# Changing an antibody Fv against a Geodermatophilus acyl-CoA thioester hydrolase

The target is an acyl-CoA thioester hydrolase from Geodermatophilus.

Target sequence: MLGLLEDARLAMAAPGAGIILARLEIDYLRQVHYRVSEHLTVSSTITRLGRSSIGMRQDLTQDGELALRADMVLVAFDYAADATSPLTEQQRAHWSQWLVG

The binder is an antibody Fv with a heavy chain (HC) and a light chain (LC).

Starting sequences: VH: QVQLQQSGPELEKPGASVKISCKASGYTSTRDDFNWVKQSHGKSLEWIGLIVLGSGSTSYNQKFRGKATLTVDKSSSTAYMDLLSLTSEDSAVYFCARTNFLNLEEDYWGSGTPVTVSS VL: DIELTQSPAIMSASPGEKVTMTCSASSSVLLLHWYQQKSGTSPKRWIYDASELVSGVPGRFSGSGSGNSYSLTISSVEAEDDATYYCQQVLGFLQTFGSGTKVEIK

Backbone model:
């Protein structure tokens, strides 16, 4: 389950960006069942963009019903400088595609 | 309107324990953190720890481990802090603050609970 | 454990002056916030993630910095800015407040 969420985040990431998972909270809301004809869906939304921080919610659904909800904070990070880095205008525009509310 | 109502002032003897409360009214989320912060008279803020409303998970400043114990009653949205083995150094105002890590812009603070430890 | 040292501890300013205060961390931090606390009241989050103003905070306030060095600037102070300002770092579930800078407006 967590691997699917990570795969979805990687698909959203810009190349070369350093990101730290600073906090993660997970609710297991219902049991997920294997079904050959049906798929698990991961939906990812950005709840807030700060200077370097990204608030994100990922929901895993099966058959249109919410099974798992993960809430997290990601922080843009420059490993060479050993410091947080501001989201560039390009990165901000990129993440804003998923921004809600 | 969202408000945090803290319990009233406490006067205690050295060696006693005290339990103070912080009740949230209005909208709450299972992701809400209830933080506790100490401020001695004329001094800076010290973060004591937090408890997550939904999960009951806690995190403590190492300085306060063994001094403070945090609990929450999810059904009433009330956070509690027990202070153990009180000394005069525990005399302070204790604030509770509600934050949510998904919404870094906002926080809510109670008005504080004065605790005085007499000799 | 990350320690946050703020400078100066106390400063005075006249209305219209520019003031700058600093927050130095013992090691790099991930999230840094600023709080304003007026005498006799509870603190309020003022700036989040180093530079983002909380809604309703006047535009004369700004924050900057990264790594282990951060600052808060008031471009032209007003009487209502008389308060103590605290930085705060958040590293996952752990948090630290800085030592505070008291700003006195004359």
């Amino acid at each position: 389950m967590l691997g699917l969420l990570e795969d979805a985040r990687l698909a959203m990431a810009a190349p070369g960006a350093g990101i730290i998972l600073a906090r993660l909270e997970i609710d297991y809301l219902r049991q997920v069942h294997y079904r050959v004809s049906e798929h698990l869906t991961v939906s990812s939304t950005i709840t807030r963009l700060g200077r370097s921080s990204i608030g994100m919610r990922q929901d895993l659904t099966q058959d249109g019903e919410l099974a798992l909800r993960a809430d997290m904070v990601l922080v843009a990070f420059d490993y060479a400088a050993d410091a947080t880095s501001p989201l560039t205008e390009q990165q901000r525009a990129h993440w804003s595609q998923w921004l809600v509310g | 309107q969202v408000q945090l109502q803290q319990s009233g002032p406490e006067l205690e003897k050295p060696g006693a324990s005290v339990k103070i409360s912080c009740k949230a009214s209005g909208y709450t989320s299972t992701r809400d953190d209830f933080n506790w912060v100490k401020q001695s008279h004329g001094k800076s803020l010290e973060w004591i720890g937090l408890i997550v409303l939904g999960s009951g998970s806690t995190s403590y400043n190492q300085k306060f481990r063994g001094k403070a114990t945090l609990t929450v009653d999810k059904s009433s949205s009330t956070a509690y802090m027990d202070l153990l083995s009180l000394t005069s150094e525990d005399s302070a105002v204790y604030f509770c603050a509600r934050t949510n890590f998904l919404n870094l812009e906002e926080d809510y603070w109670g008005s504080g609970t004065p605790v005085t430890v007499s000799s | 454990d990350i320690e946050l040292t703020q400078s100066p501890a106390i400063m005075s300013a006249s209305p219209g002056e520019k003031v700058t205060m600093t927050c130095s961390a013992s090691s790099s931090v991930l999230l840094l916030h600023w709080y304003q606390q007026k005498s006799g009241t509870s603190p309020k989050r003022w700036i989040y993630d180093a530079s983002e103003l909380v809604s309703g905070v006047p535009g004369r306030f700004s924050g900057s910095g990264s790594g282990n060095s951060y600052s808060l600037t008031i471009s032209s102070v007003e009487a209502e800015d008389d308060a103590t300002y605290y930085c705060q770092q958040v590293l996952g579930f752990l948090q630290t407040f800085g030592s505070g800078t008291k700003v006195e407006i004359k």

The site lies mostly on the target's strands. It includes charged residues (R23, E25, D27, R48, D71) and hydrophobic ones (I20, V73, V75, F77), with loops contributing G50 to S52 and A81.

Binder residues carry an HC or LC label, and unlabelled residues belong to the target. Numbering is sequential along each chain. Each mutant is compared with the parent sequence, meaning the best design so far. All structures and binding effects here come from computation, not measurement.

## Mutant 1: HC E105->D and LC Y48->K

Both original residues engage target R48, HC E105 through a salt bridge and framework residue LC Y48 through a hydrogen bond. With HC E105->D and LC Y48->K under evaluation, the resulting Fv is predicted to bind about as tightly as the parent sequence.

Neither replacement keeps a stable contact, and LC D49 loses some hydrogen bonding. New packing elsewhere, against E25, R48 and A22, may compensate. The changes are not kept.

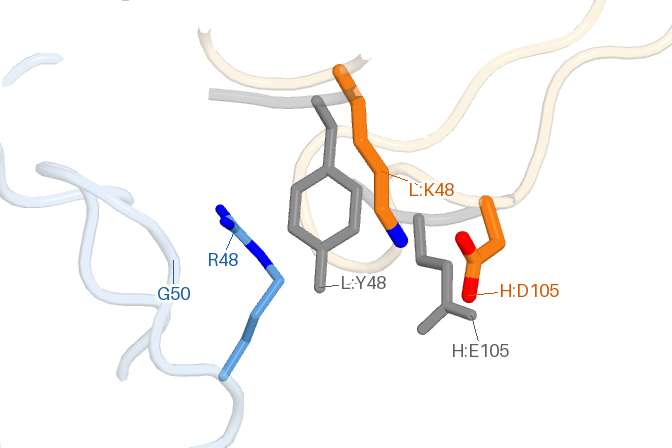
LC Y48->K and HC E105->D near target R48 and G50, with old side chains gray, new ones orange and target residues blue. In every panel, a dashed line is a polar contact in that particular model; the text counts only contacts that most of the models share.

## Mutant 2: HC L104->M and LC S28->K

HC L104 in CDR-H3 only grazes R48 and S53, while LC S28 in CDR-L1 hydrogen-bonds to the backbone of D82. The predicted effect of methionine and lysine at these respective positions is that binding gets stronger.

HC M104 settles against S53 and V73, and LC K28 lies against F77 and forms a salt bridge with D82. Longer, flexible side chains probably reach surface that the originals miss, though either change could supply the gain. This becomes the parent sequence.

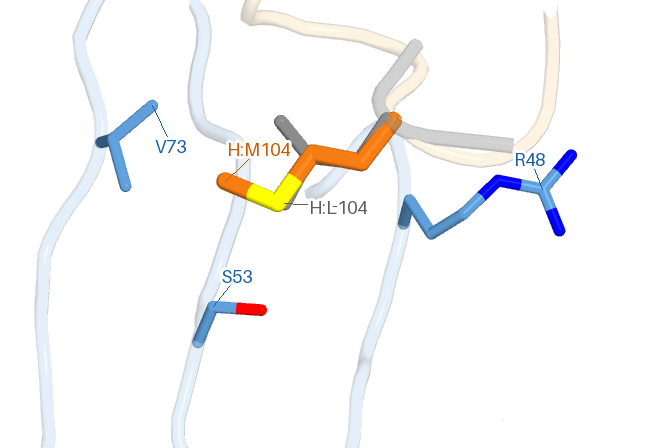
HC L104->M beside target R48, S53 and V73.

## Mutant 3: HC F101->E and HC M104->E

In CDR-H3, HC F101 lies across R23, E25, D71, M72 and V73, and HC M104 covers S53 and V73. Introduce glutamate at both and what you get is a steep decline in predicted binding.

No reliable bound arrangement emerges. Plausibly, carboxylates are poor substitutes for nonpolar groups over V73, especially near acidic E25 and D71. The parent sequence stands.

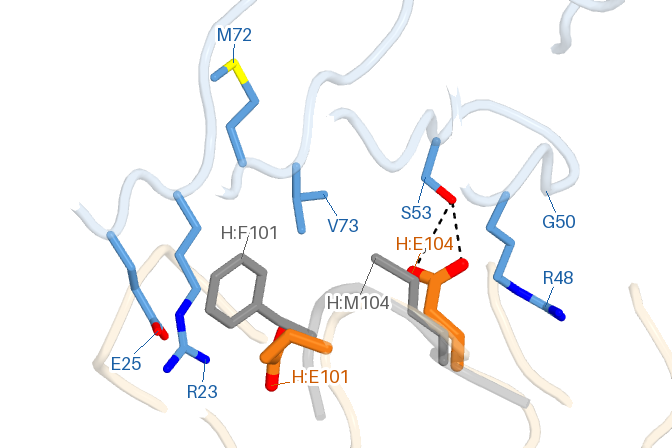
HC F101->E and HC M104->E with target R23, E25, S53, M72 and V73.

## Mutant 4: HC D33->Y and LC L31->P

HC D33 in CDR-H1 forms a salt bridge with R23, and LC L31 in CDR-L1 brushes S53, V73 and V75. This double mutant's affinity is estimated to be far lower than that of the parent sequence.

Its placement on the target is uncertain. Tyrosine gives up the charge that pairs with R23, and proline may distort CDR-L1, so either could be responsible. Both are dropped.

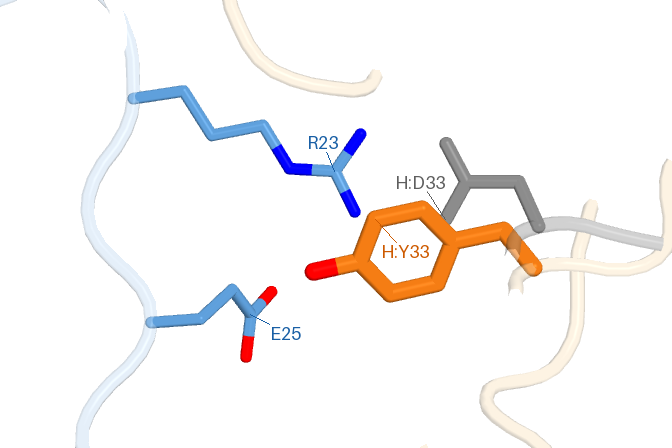
HC D33->Y, laid onto the parent's pose, near target R23 and E25.

## Mutant 5: LC D49->G and LC A50->V

In CDR-L2, LC D49 hydrogen-bonds to the backbone of R51, S52 and S53 and to the serine side chains. Both it and LC A50 rest against R51. The binder with glycine and valine here is expected to bind much less avidly than the parent sequence.

The complex cannot be modelled with confidence. An aspartate is well suited to gathering a loop's amide and hydroxyl groups, so its removal is a likely cause, although valine could also crowd R51. Neither change is retained.

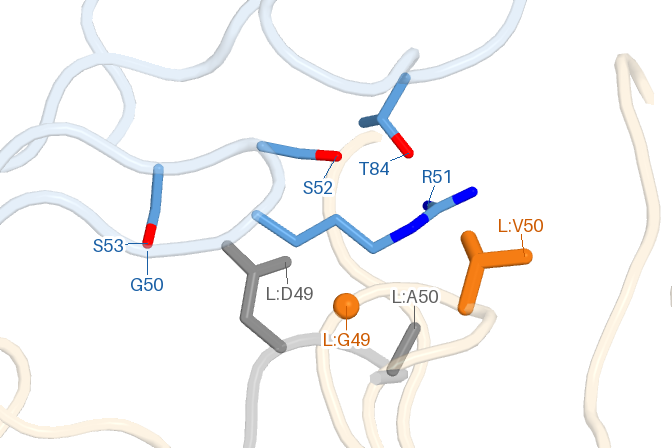
LC D49->G and LC A50->V by target G50, R51, S52 and S53.

## Mutant 6: LC L31->Y and LC S51->A

LC L31 has only light contact with S53, V73 and V75, as does LC S51 in CDR-L2 with target R51. On the prediction, this mutant may well bind far less tightly than the parent sequence.

LC Y31 presses on S53 and LC L30 gains V75, but HC M104 loses S53 and V73, and HC E105 loses its salt bridge to R48. The larger ring seems to displace CDR-H3, although its effect is not isolated. The parent sequence is unchanged.

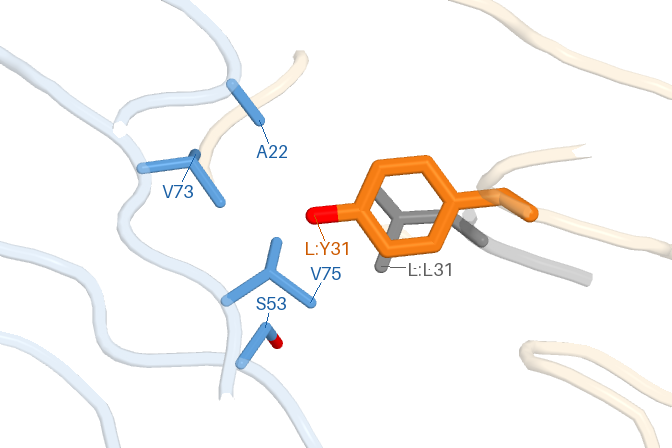
LC L31->Y among target A22, S53, V73 and V75.

## Mutant 7: HC F101->G and LC D49->N

HC F101 spans the strands bearing R23 and V73, while LC D49 holds R51 to S53. Here glycine and asparagine are being evaluated in their places, and the result is a much looser predicted binder than the parent sequence.

There is no dependable pose to inspect. Glycine removes the ring entirely, and asparagine keeps aspartate's shape without its charge, so lost packing and weaker hydrogen bonds may both contribute. The changes are discarded.

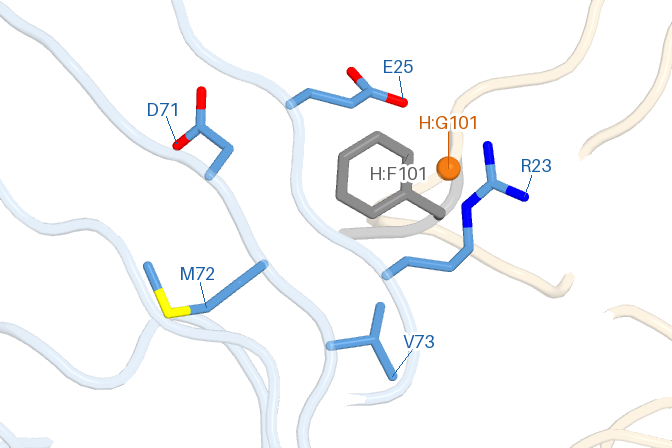
HC F101->G over target R23, E25, D71, M72 and V73.

## Mutant 8: HC S55->E, HC F101->N, HC L102->F and LC D49->Y

HC S55 in CDR-H2 skims E25, HC F101 covers the strands, HC L102 sits against G55 and D71, and LC D49 bonds to R51 through S53. The expected effect of changing all four is that binding gets far weaker.

No clear binding mode is found. Losing the HC F101 ring and the LC D49 carboxylate could be enough to explain this, so the mutant says little about its other changes. None is kept.

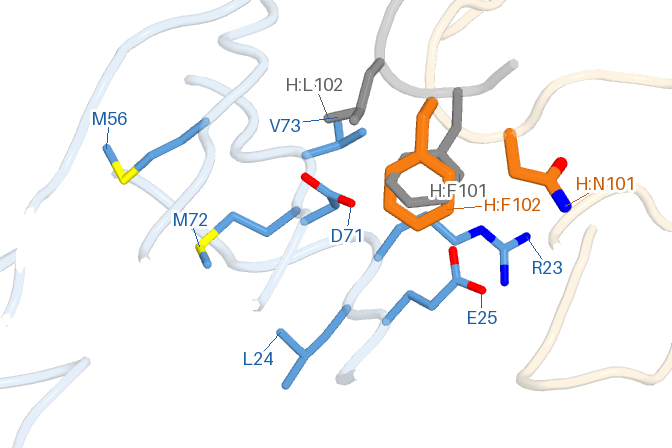
HC L102->F and HC F101->N near target R23, E25, M56, D71 and V73.

## Mutant 9: HC R31->S and HC S55->T

HC R31 in CDR-H1 forms salt bridges with D27 and D71 and hydrogen-bonds to the backbone of E25 and R69. HC S55 just reaches E25. Introduce serine and threonine, respectively, and you get essentially no shift in predicted binding.

HC S31 has only glancing contact with R57 and D71, and HC F101 loses M72. However, HC T55 and HC S57 now hydrogen-bond to E25, with added packing on E25 and T47 from other residues. These gains may offset the missing arginine. The parent sequence stays.

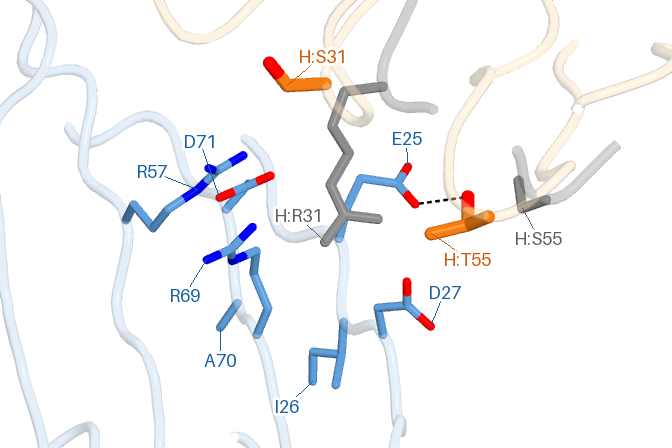
HC R31->S and HC S55->T with target E25, D27, R57, R69 and D71.

## Mutant 10: LC F93->R and LC Q95->A

In the parent's CDR-L3, LC F93 leans on R23, and LC Q95 has no persistent target contact. This mutant's affinity is estimated to be higher than that of the parent sequence.

LC R93 forms a salt bridge with E25, which apparently outweighs its closeness to the positive R23. LC A95 still makes no lasting contact, though it could help indirectly. Both changes enter the parent sequence.

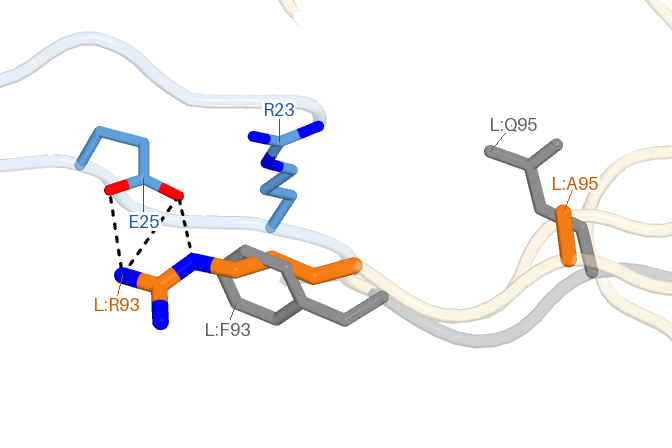
LC F93->R and LC Q95->A with target R23 and E25.

## Mutant 11: LC K28->S and LC G92->F

LC K28 engages D82 through a salt bridge, packing and a hydrogen bond to its backbone. LC G92 in CDR-L3 lightly meets A22 and R23. With serine restored and phenylalanine added, the binder is expected to bind about as avidly as the parent sequence.

LC S28 keeps its D82 contacts apart from the salt bridge. LC F92 covers L21, A22 and R23 and makes a main-chain hydrogen bond with A22, while HC L102 loses its bond to T47. Gains and losses may cancel, and neither change is carried forward.

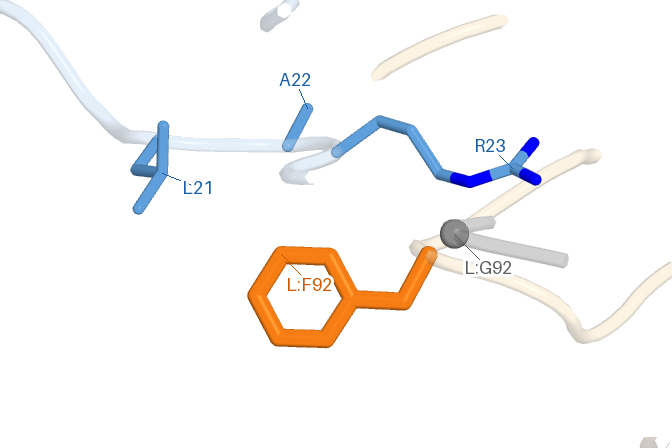
LC G92->F beside target L21, A22 and R23.

## Mutant 12: HC V52->A and LC L30->D

HC V52 in CDR-H2 grazes R23 and E25, and LC L30 in CDR-L1 nestles against F77 and T84. As modelled, this mutant may well bind much less tightly than the parent sequence.

HC A52 has no stable contact, LC D30 meets A22 instead of F77 and T84, and HC M104 loses S53. Putting a charge on a largely nonpolar patch probably costs more than new contacts elsewhere with R51 and R23 return. Both changes are set aside.

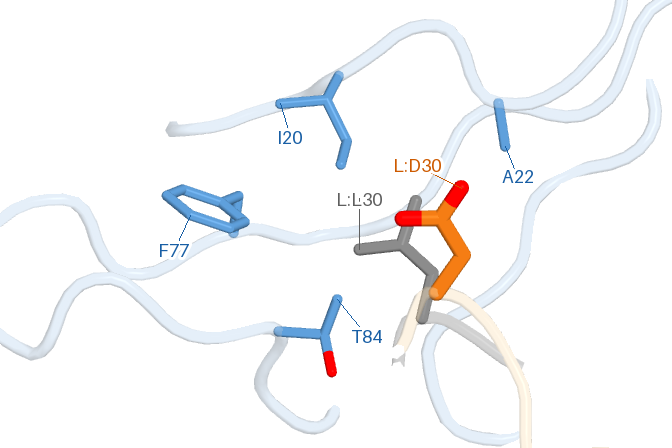
LC L30->D among target I20, A22, F77 and T84.

## Mutant 13: HC R31->I, HC L102->D, LC D49->T and LC E52->Y

HC R31 pairs with D27 and D71, and HC L102 contacts T47, G55 and D71. In CDR-L2, LC D49 holds R51 to S53, and LC E52 rests on G50 and R51. When these four changes are evaluated together, the Fv is predicted to be a far looser binder than the parent sequence.

No trustworthy pose results. Repulsion between HC D102 and target D71 is one plausible cause, and loss of the LC D49 network is another. The parent sequence remains.

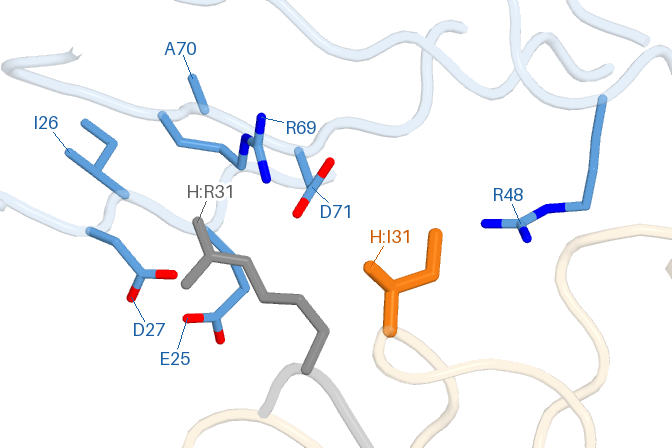
HC R31->I near target E25, D27, R69 and D71.

## Mutant 14: HC V52->I, HC L102->T, LC E52->M and LC G92->N

HC V52 skims R23 and E25, while HC L102 lies on G55 and D71 and bonds through its backbone to T47. LC E52 meets G50 and R51, and LC G92 brushes A22 and R23. The computed effect of the four changes is that binding gets stronger.

HC I52 now packs against E25. HC T102 keeps G55 and D71 and adds M72, though the T47 bond is gone. LC M52 and LC N92 touch what their predecessors do, and LC Y48 gains packing on R48. A closer fit may explain the gain, but no single change can be credited. All four are carried forward.

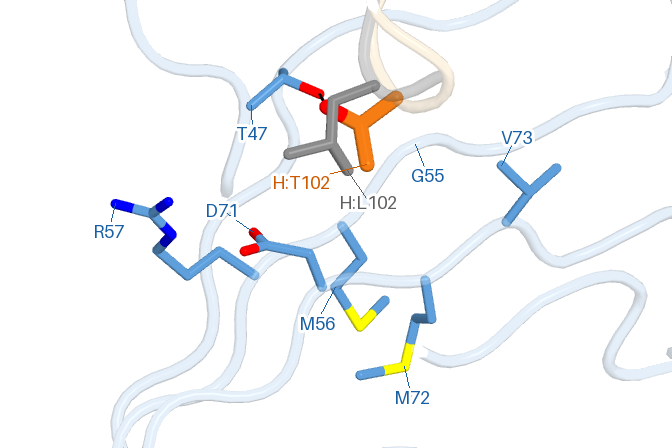
HC L102->T with target T47, G55, D71 and M72.

## Mutant 15: HC T102->R and LC L31->R

HC T102 fits against G55, D71 and M72, and LC L31 sits at the edge of S53, V73 and V75. The double-arginine mutant's affinity is estimated to be far below that of the parent sequence.

Its bound position is unresolved. Although D71 offers an opposite charge, a long arginine may not fit at one or both positions. Neither change is kept.

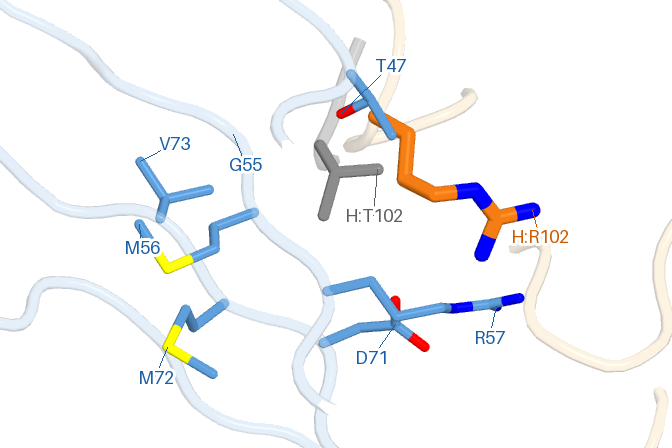
HC T102->R, laid onto the parent's pose, near target T47, G55, R57, D71 and M72.

## The final design

The best design is mutant 14, which is predicted to bind far better than the start. It carries HC V52->I, HC L102->T, HC L104->M, LC S28->K, LC E52->M, LC G92->N, LC F93->R and LC Q95->A.

Final sequences: VH: QVQLQQSGPELEKPGASVKISCKASGYTSTRDDFNWVKQSHGKSLEWIGLIILGSGSTSYNQKFRGKATLTVDKSSSTAYMDLLSLTSEDSAVYFCARTNFTNMEEDYWGSGTPVTVSS VL: DIELTQSPAIMSASPGEKVTMTCSASSKVLLLHWYQQKSGTSPKRWIYDASMLVSGVPGRFSGSGSGNSYSLTISSVEAEDDATYYCQQVLNRLATFGSGTKVEIK

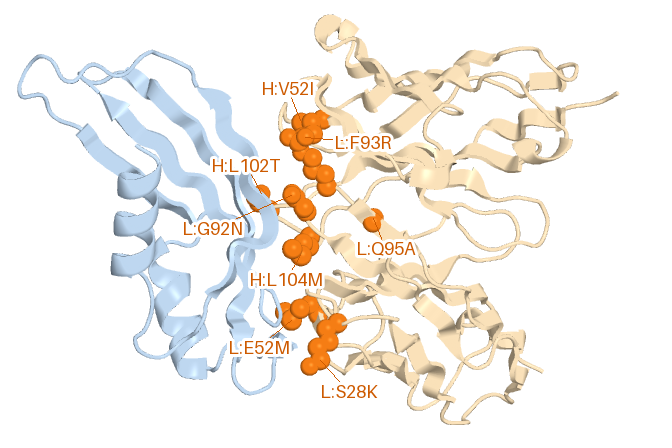
The whole final complex, with the target pale blue, the binder pale orange and side chains that differ from the start as orange spheres.

## What this target wants from a binder

The predictions favor an aromatic ring at HC 101 across the strands, an aspartate at LC 49 against R51 to S53, and a nonpolar residue at LC 30 on I20, F77 and T84. They also favor an acid at HC 33 facing R23. Every mutant that alters one of these fares far worse, though always with other changes present.

Around that core, they favor methionine at HC 104 over V73, a medium-sized neutral residue at HC 102, isoleucine at HC 52, and positive side chains at LC 28 and LC 93 for D82 and E25. HC N103 and HC E105 engage R48, and HC R31 engages D27 and D71, but the salt bridges of HC E105 and HC R31 appear replaceable when other contacts form.

The predictions argue against acids at HC 101, HC 104 or LC 30, and against charge or aromatic bulk at HC 102. They also disfavor proline or larger residues at LC 31, where light contact with the target need not mean spare room.